The starting design was a 69-residue minibinder that laid two helices against the stage 0 sporulation protein A homolog from Ammonifex. All structures and binding outcomes described here came from computation, not from measurement.

Target sequence: MSYVLVIDDEPLVRLVVREALSASGWRVAEAAGGEEAWELISQERPDLVLLDLRCSGGEELLARLRGKVPVVVMTGDEEAAQGLGVEVLLKPFDLDKLRKLVRSKLSGI

Starting binder sequence: MSEEEREKRVKEIFKFLDKAKEEEYKFIKALREFGFSPDDGKEILKKIRRNLLFIKQMYRLIEEILSED

Predicted structure:
Amino acid sequence: MSYVLVIDDEPLVRLVVREALSASGWRVAEAAGGEEAWELISQERPDLVLLDLRCSGGEELLARLRGKVPVVVMTGDEEAAQGLGVEVLLKPFDLDKLRKLVRSKLSGI
Amino acid sequence: MSEEEREKRVKEIFKFLDKAKEEEYKFIKALREFGFSPDDGKEILKKIRRNLLFIKQMYRLIEEILSED
Repeated sequence: MSYVLVIDDEPLVRLVVREALSASGWRVAEAAGGEEAWELISQERPDLVLLDLRCSGGEELLARLRGKVPVVVMTGDEEAAQGLGVEVLLKPFDLDKLRKLVRSKLSGI
Repeated sequence: MSEEEREKRVKEIFKFLDKAKEEEYKFIKALREFGFSPDDGKEILKKIRRNLLFIKQMYRLIEEILSED
């Protein structure tokens, strides 16, 4: 069973992601910031990380995960996402777009 | 999924829906009071639009949960 970790300091975003993905049979864990996320990753490596860079320690976490775990950056600011070199999911997102993106990233392993 | 688990999930979504509707009211009030500048008005409208899109997704999630067997 594929394992997705969502990292966002907004409880609403974590709720929407968990509920949207649970119907697909994927396991979803949640963290509010990079420190909590690192603890979860150290216990069990996710197959995909959805990361809000704006959360505490987010940029540092992206740097550590890059090239090792697939990462999608979640952001409300399209301009801030330009030039990152990783795939981006704009907030707020359509549930269908979220589900398609996650399925694509999990299948492309 | 148990009926109890379904009820818990829907109740949690309603908590966030209530907060989002309260935020929508605050943003509309701010637009009326402070949105005379095009830049300030545009920033407030971005927040309203984001909030409305999340409200839409939350209603869709409720519909999906209520349709689960």

On the binder's first helix, F16 rested on target P11, L12 and L15, while R9 and E12 formed salt bridges with target E19 and R18, respectively. The second helix set L53, F54, Q57, M58 and L61 along a largely nonpolar surface that included target L12, V16, P92 and L95. Around this patch, binder R50 paired with target E10, binder R60 with target D96, and binder E64 with target R99.

## Mutant 1

I13→T with E64→P was predicted to be very harmful. Binder I13 had only grazed target L15 and E19, whereas E64 had paired with target R99. No reliable binding pose emerged, plausibly because proline both removed that charge and disturbed the second helix.

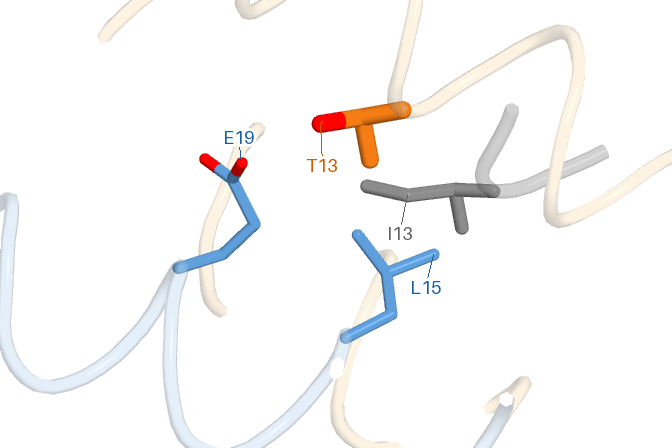
I13→T beside target L15 and E19, with the old side chain in gray, the new one in orange and target residues in blue. Only one of the repeated predictions is pictured each time, with dashes for its possible hydrogen bonds; the text goes by what most predictions agree on, which may be fewer bonds.

## Mutant 2

R50→S and I65→L were predicted to be harmless but no improvement, and were not kept. Serine gave up the salt bridge to target E10 but still touched target P92 and no longer put a positive charge near target K91, effects that may have cancelled. Binder residue 65 remained at the fringe of target E19.

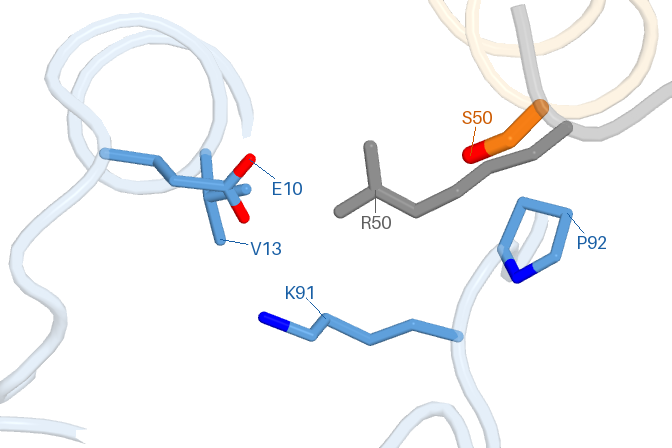
R50→S near target E10, V13, K91 and P92.

## Mutant 3

The swaps E12→R and L61→R were predicted to be severely harmful, leaving no trustworthy pose. Binder E12 had paired with target R18, which arginine would probably repel. Binder L61 had lain against target V16, E19, A20 and L95, a mostly nonpolar site likely to suit a charged group poorly.

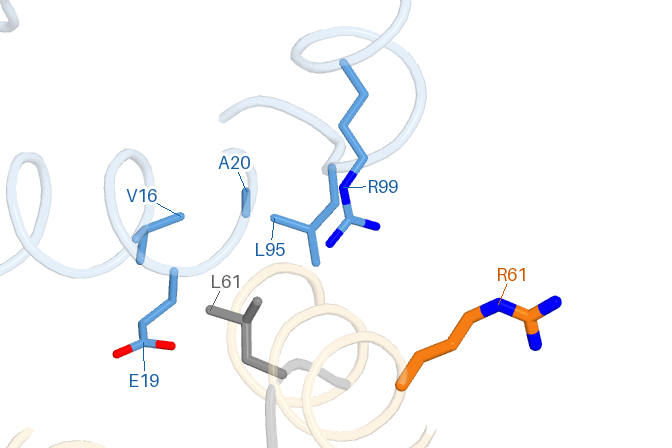
L61→R overlaid on the working design's pose, with target V16, E19, A20 and L95.

## Mutant 4

Combining F16→I, Q57→K and E64→L was very harmful in the prediction. The swaps altered the binder's packing on target P11, L12 and L15, its hydrogen bond to the backbone of target L95, and its salt bridge to target R99. With no credible complex to inspect, the cause stayed unresolved.

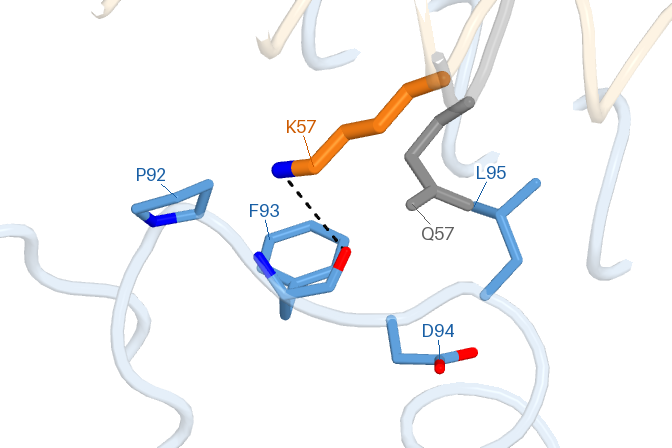
Q57→K alongside target P92, F93, D94 and L95.

## Mutant 5

F54→Y with E64→K was predicted to be strongly harmful, and the binder found no dependable placement. Tyrosine added a hydroxyl to a ring that had touched target L12, V13, V16 and P92. Lysine reversed the charge facing target R99, chemically the more drastic change and a plausible source of repulsion.

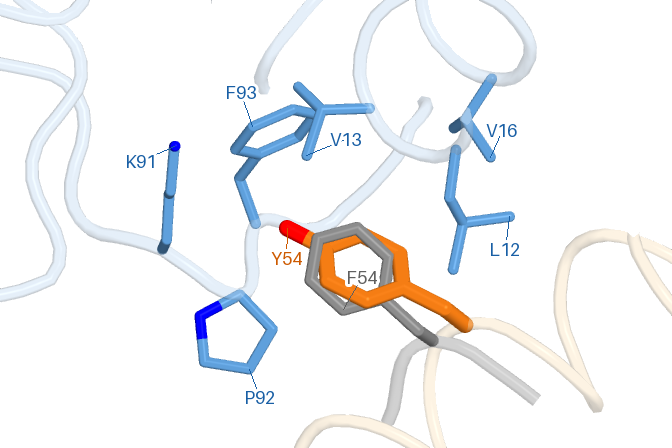
F54→Y among target L12, V13, V16 and P92.

## Mutant 6

For F16→L, M58→E and R60→E, the predicted effect was very harmful, with no convincing pose. Binder F16 and M58 had both covered target L12, where a glutamate would probably be costly to bury. At binder position 60, a second glutamate replaced the partner of target D96 with a like charge.

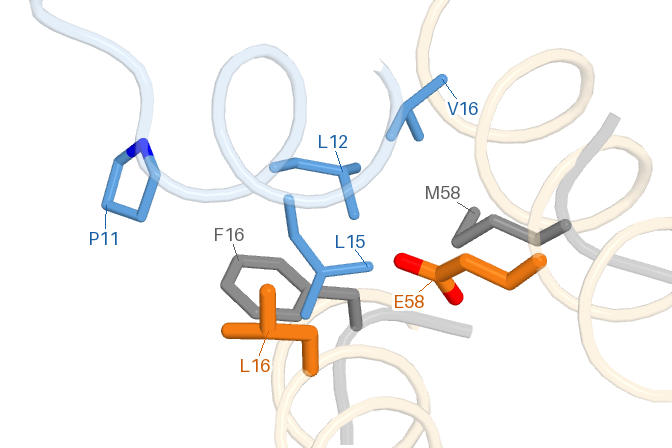
F16→L and M58→E by target P11, L12, L15 and V16.

## Mutant 7

Together, F16→W, Q57→M and R60→N were predicted to be harmful. Tryptophan kept the old ring's partners, but methionine shifted to target V16 and F93 and lost the hydrogen bond to target L95. Asparagine dropped the salt bridge to target D96 and hardly reached target L95. Loosening around that leucine may have been the cost.

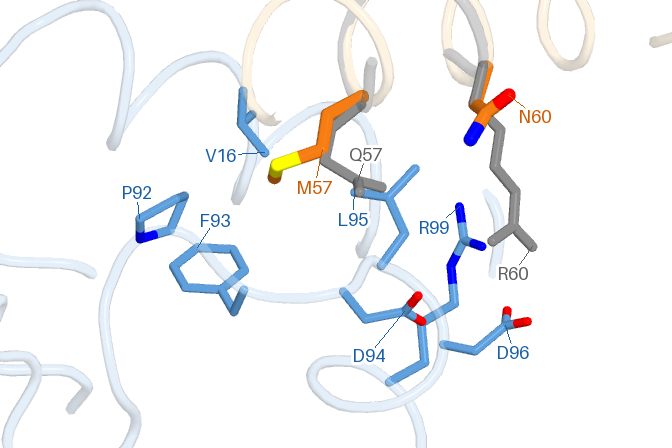
Q57→M and R60→N with target V16, F93, L95 and D96.

## Mutant 8

The set R50→V, F54→Y and L61→N was predicted to be highly harmful and gave no reliable pose. Valine could not replace the salt bridge to target E10, and polar asparagine was probably a poor substitute for leucine against target V16 and L95. The tyrosine's part could not be separated out.

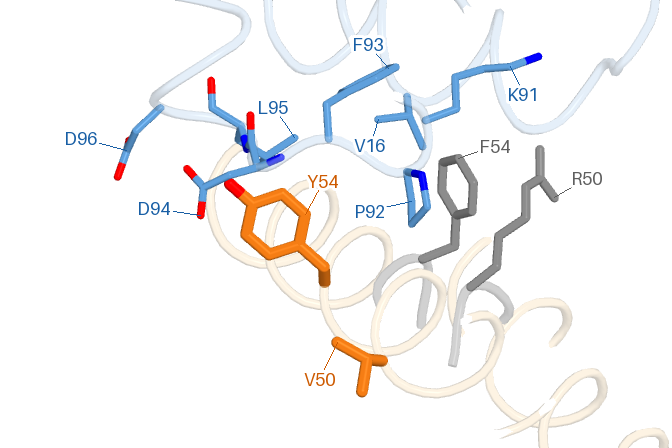
F54→Y and R50→V overlaid on the working design's pose, with target V16, K91, P92 and F93.

## Mutant 9

F16→M with F54→Y was predicted to be helpful, and this mutant became the working design. Flexible methionine kept the packing on target P11, L12 and L15. Tyrosine held target L12, V13 and P92 but left V16. Binder I13 also settled onto target E19, and binder L53 onto target F93, suggesting a better overall seating. Tyrosine's earlier failures may therefore have come from the swaps that accompanied it.

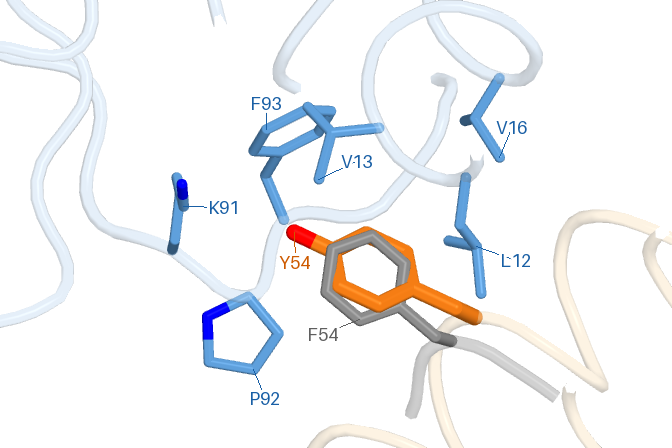
F54→Y facing target L12, V13, V16, P92 and F93.

## Mutant 10

R9→K, L61→W and I65→N were predicted to be very harmful, and the complex became uncertain. Binder R9 had paired with target E19, which I65 had merely brushed. Tryptophan may have been too bulky for the space that binder L61 had filled among target V16, A20 and L95.

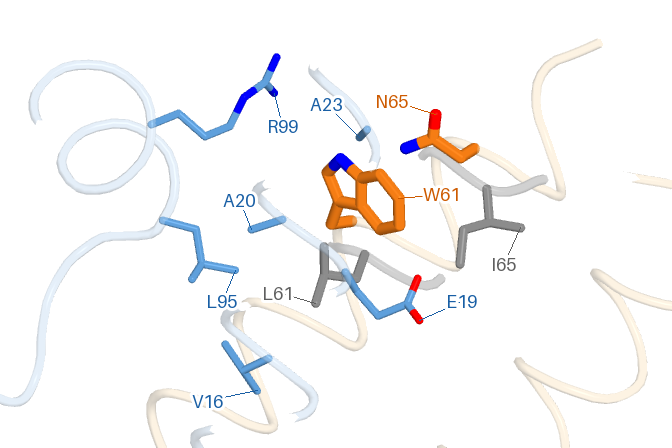
L61→W and I65→N near target V16, E19, A20 and L95.

## Mutant 11

Pairing R9→Y with E64→R was predicted to be severely harmful. The old side chains had formed salt bridges to target E19 and R99, and neither replacement carried the charge to do so. No credible pose remained, perhaps also because the new arginine would face target R99.

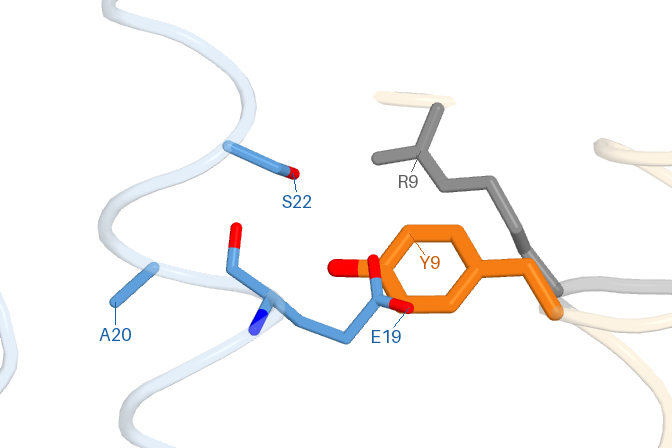
R9→Y overlaid on the working design's pose, beside target E19, A20 and S22.

## Mutant 12

The prediction for R49→Y, L53→V and Q57→A was a helpful change, and all three entered the working design. Tyrosine reached target P92, whereas arginine had made no lasting contact. Valine kept target P92 but released F93, which binder Y54 picked up. Alanine still touched target L95 without the backbone hydrogen bond, so that bond appeared dispensable in this setting.

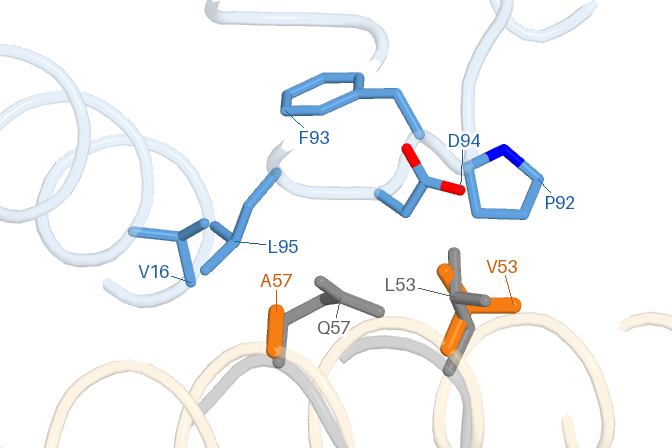
L53→V and Q57→A against target P92, F93, D94 and L95.

## Mutant 13

I13→V, I44→T and K46→R were predicted to be harmless, with no gain, so the working design stood. Binder residue 13 traded target E19 for L15, and binder Y49 slipped off target P92. Binder positions 44 and 46 had no stable target contact before or after, which may explain their tolerance.

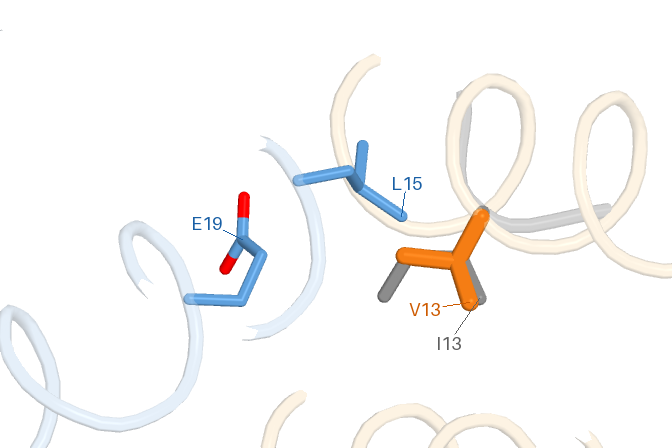
I13→V next to target L15 and E19.

## Mutant 14

As a group, R9→Q, Y49→F and R50→M were predicted to be harmful. Glutamine reduced the salt bridge with target E19 to a hydrogen bond, and phenylalanine stayed on target P92. Methionine lay against target K91 and P92 but lost the pairing with E10. Binder M58 gained target L15, while binder R60 left target L95. Giving up both salt bridges may have outweighed the new packing.

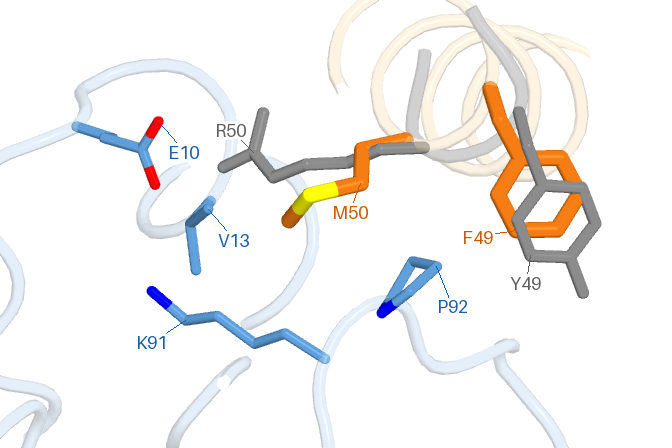
R50→M and Y49→F with target E10, K91 and P92.

## Mutant 15

R50→E, V53→A and M58→Q came out as very harmful in the prediction, without a dependable pose. Glutamate would probably repel target E10, the old arginine's partner. Alanine offered less surface to target P92, and glutamine brought a polar group to target L12, so all three could have contributed.

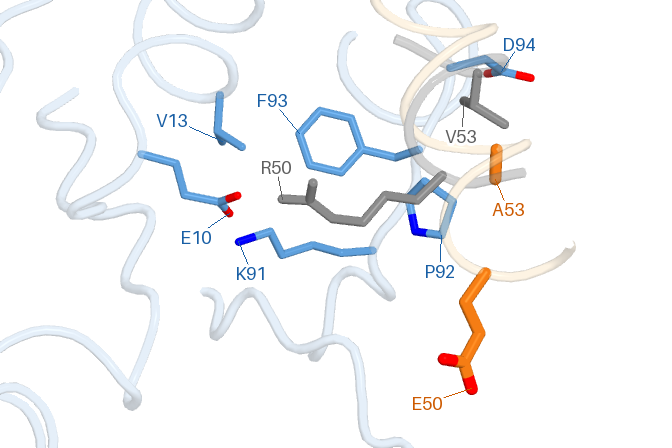
R50→E and V53→A overlaid on the working design's pose, near target E10, K91 and P92.

## Mutant 16

Introducing M16→I, A57→P, R60→W and E64→W was predicted to be highly harmful, and the binder could not be placed reliably. Proline probably distorted the helix opposite target L95, while the tryptophans removed the partners of target D96 and R99. Branched isoleucine may also have fitted target P11, L12 and L15 less well.

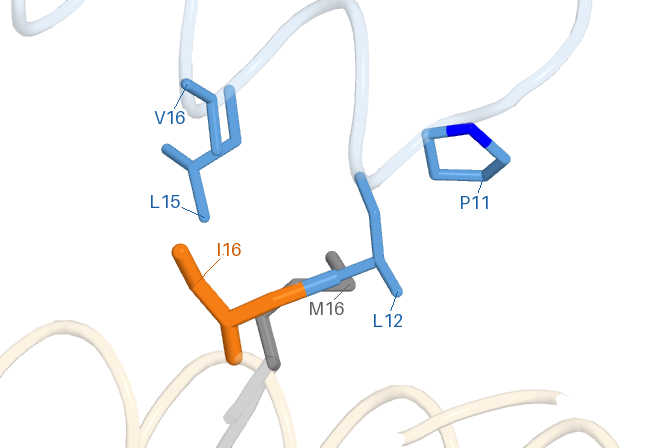
M16→I beside target P11, L12, L15 and V16.

## Mutant 17

E12→N, V53→I and E64→R were predicted to be strongly harmful, with no convincing complex. Isoleucine only modestly enlarged the side chain on target P92. The likelier cause was losing the acidic partners of target R18 and R99, with a like charge now facing the latter.

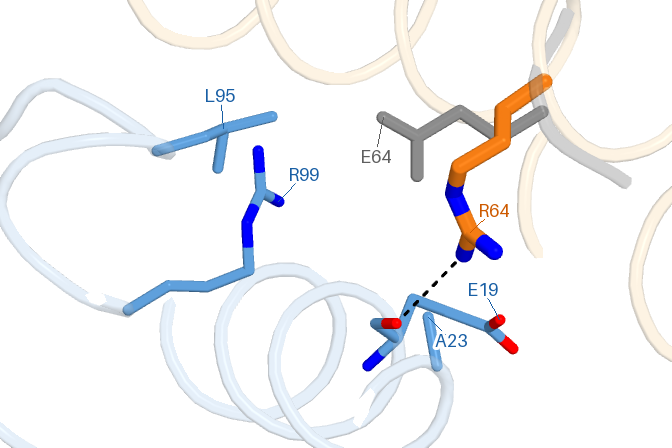
E64→R near target E19, L95 and R99.

## Mutant 18

A20→V, K29→A, M58→L and R60→Q were predicted to be helpful and were carried forward. Valine packed against target L12, which binder A20 had scarcely reached, and leucine covered target V16 as well as L12. Glutamine lost the salt bridge to target D96 and most contact with L95, but removed a positive charge near target R99. Binder position 29 stayed out of the interface, and binder I13 left target E19. Fuller nonpolar packing was a plausible source of the gain.

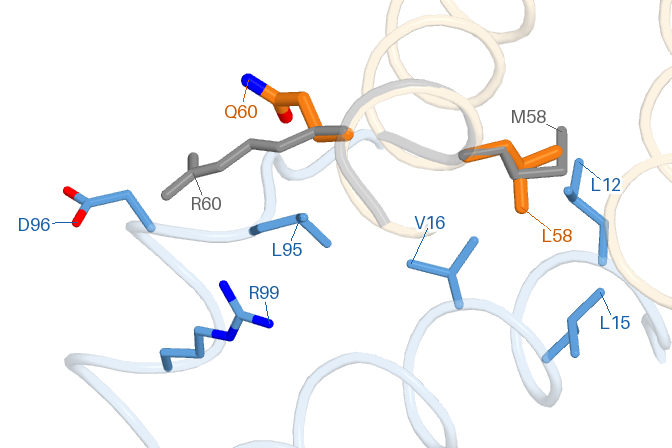
M58→L and R60→Q with target L12, V16, L95, D96 and R99.

## Mutant 19

The swaps V10→I, N51→G and L66→R were predicted to be helpful and joined the working design. None made steady target contact before or after, so direct contacts did not explain the result. Elsewhere, binder I13, V53 and Q60 gained packing on target E19, F93 and L95, respectively, and binder R50 was no longer close to target K91.

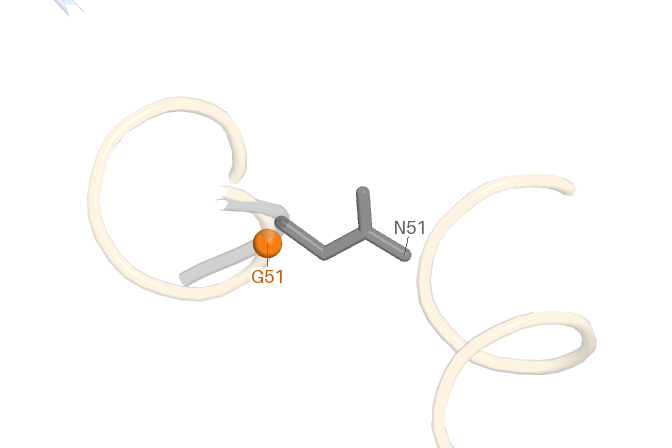
N51→G, with no target residue near enough to be drawn.

## The resulting design

Mutant 19 was the best overall, combining its own swaps with those of mutants 9, 12 and 18. It was predicted to be far better than the start, with a confidently modelled interface.

Final binder sequence: MSEEEREKRIKEIFKMLDKVKEEEYKFIAALREFGFSPDDGKEILKKIYRGLVYIKALYQLIEEIRSED

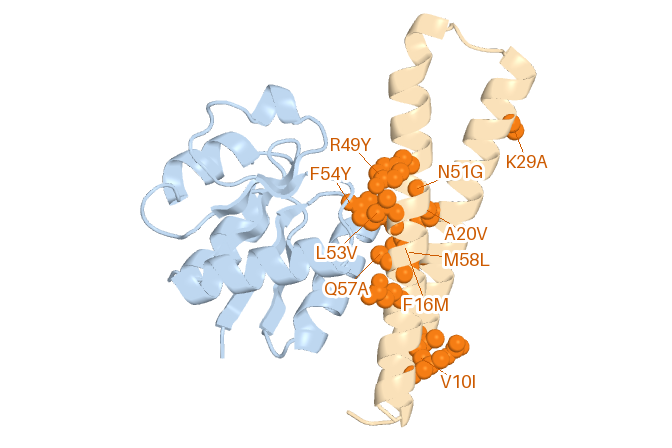
The final complex, with the target in pale blue, the binder in pale orange and side chains that differ from the start as orange spheres.

## What the predictions favored

The predictions favored nonpolar cover for target P11, L12, L15 and V16, supplied by medium-sized side chains at binder M16, V20 and L58. The target loop at P92 and F93 took binder Y49, V53 and Y54, with the last ring also reaching target L12. Target L95 was met by the binder's small A57, neutral Q60 and aliphatic L61.

At the rim, they favored complementary charges: binder R9 and R50 opposite target E19 and E10, and binder E12 and E64 opposite target R18 and R99. The pairing with target D96 was dispensable, and serine was tolerated at binder position 50.

The changes to avoid were reversed rim charges, proline in the second helix, polar residues at binder position 58, and replacement of binder L61 or E64. Every mutant carrying one of these was predicted to be very harmful, although each carried other swaps too.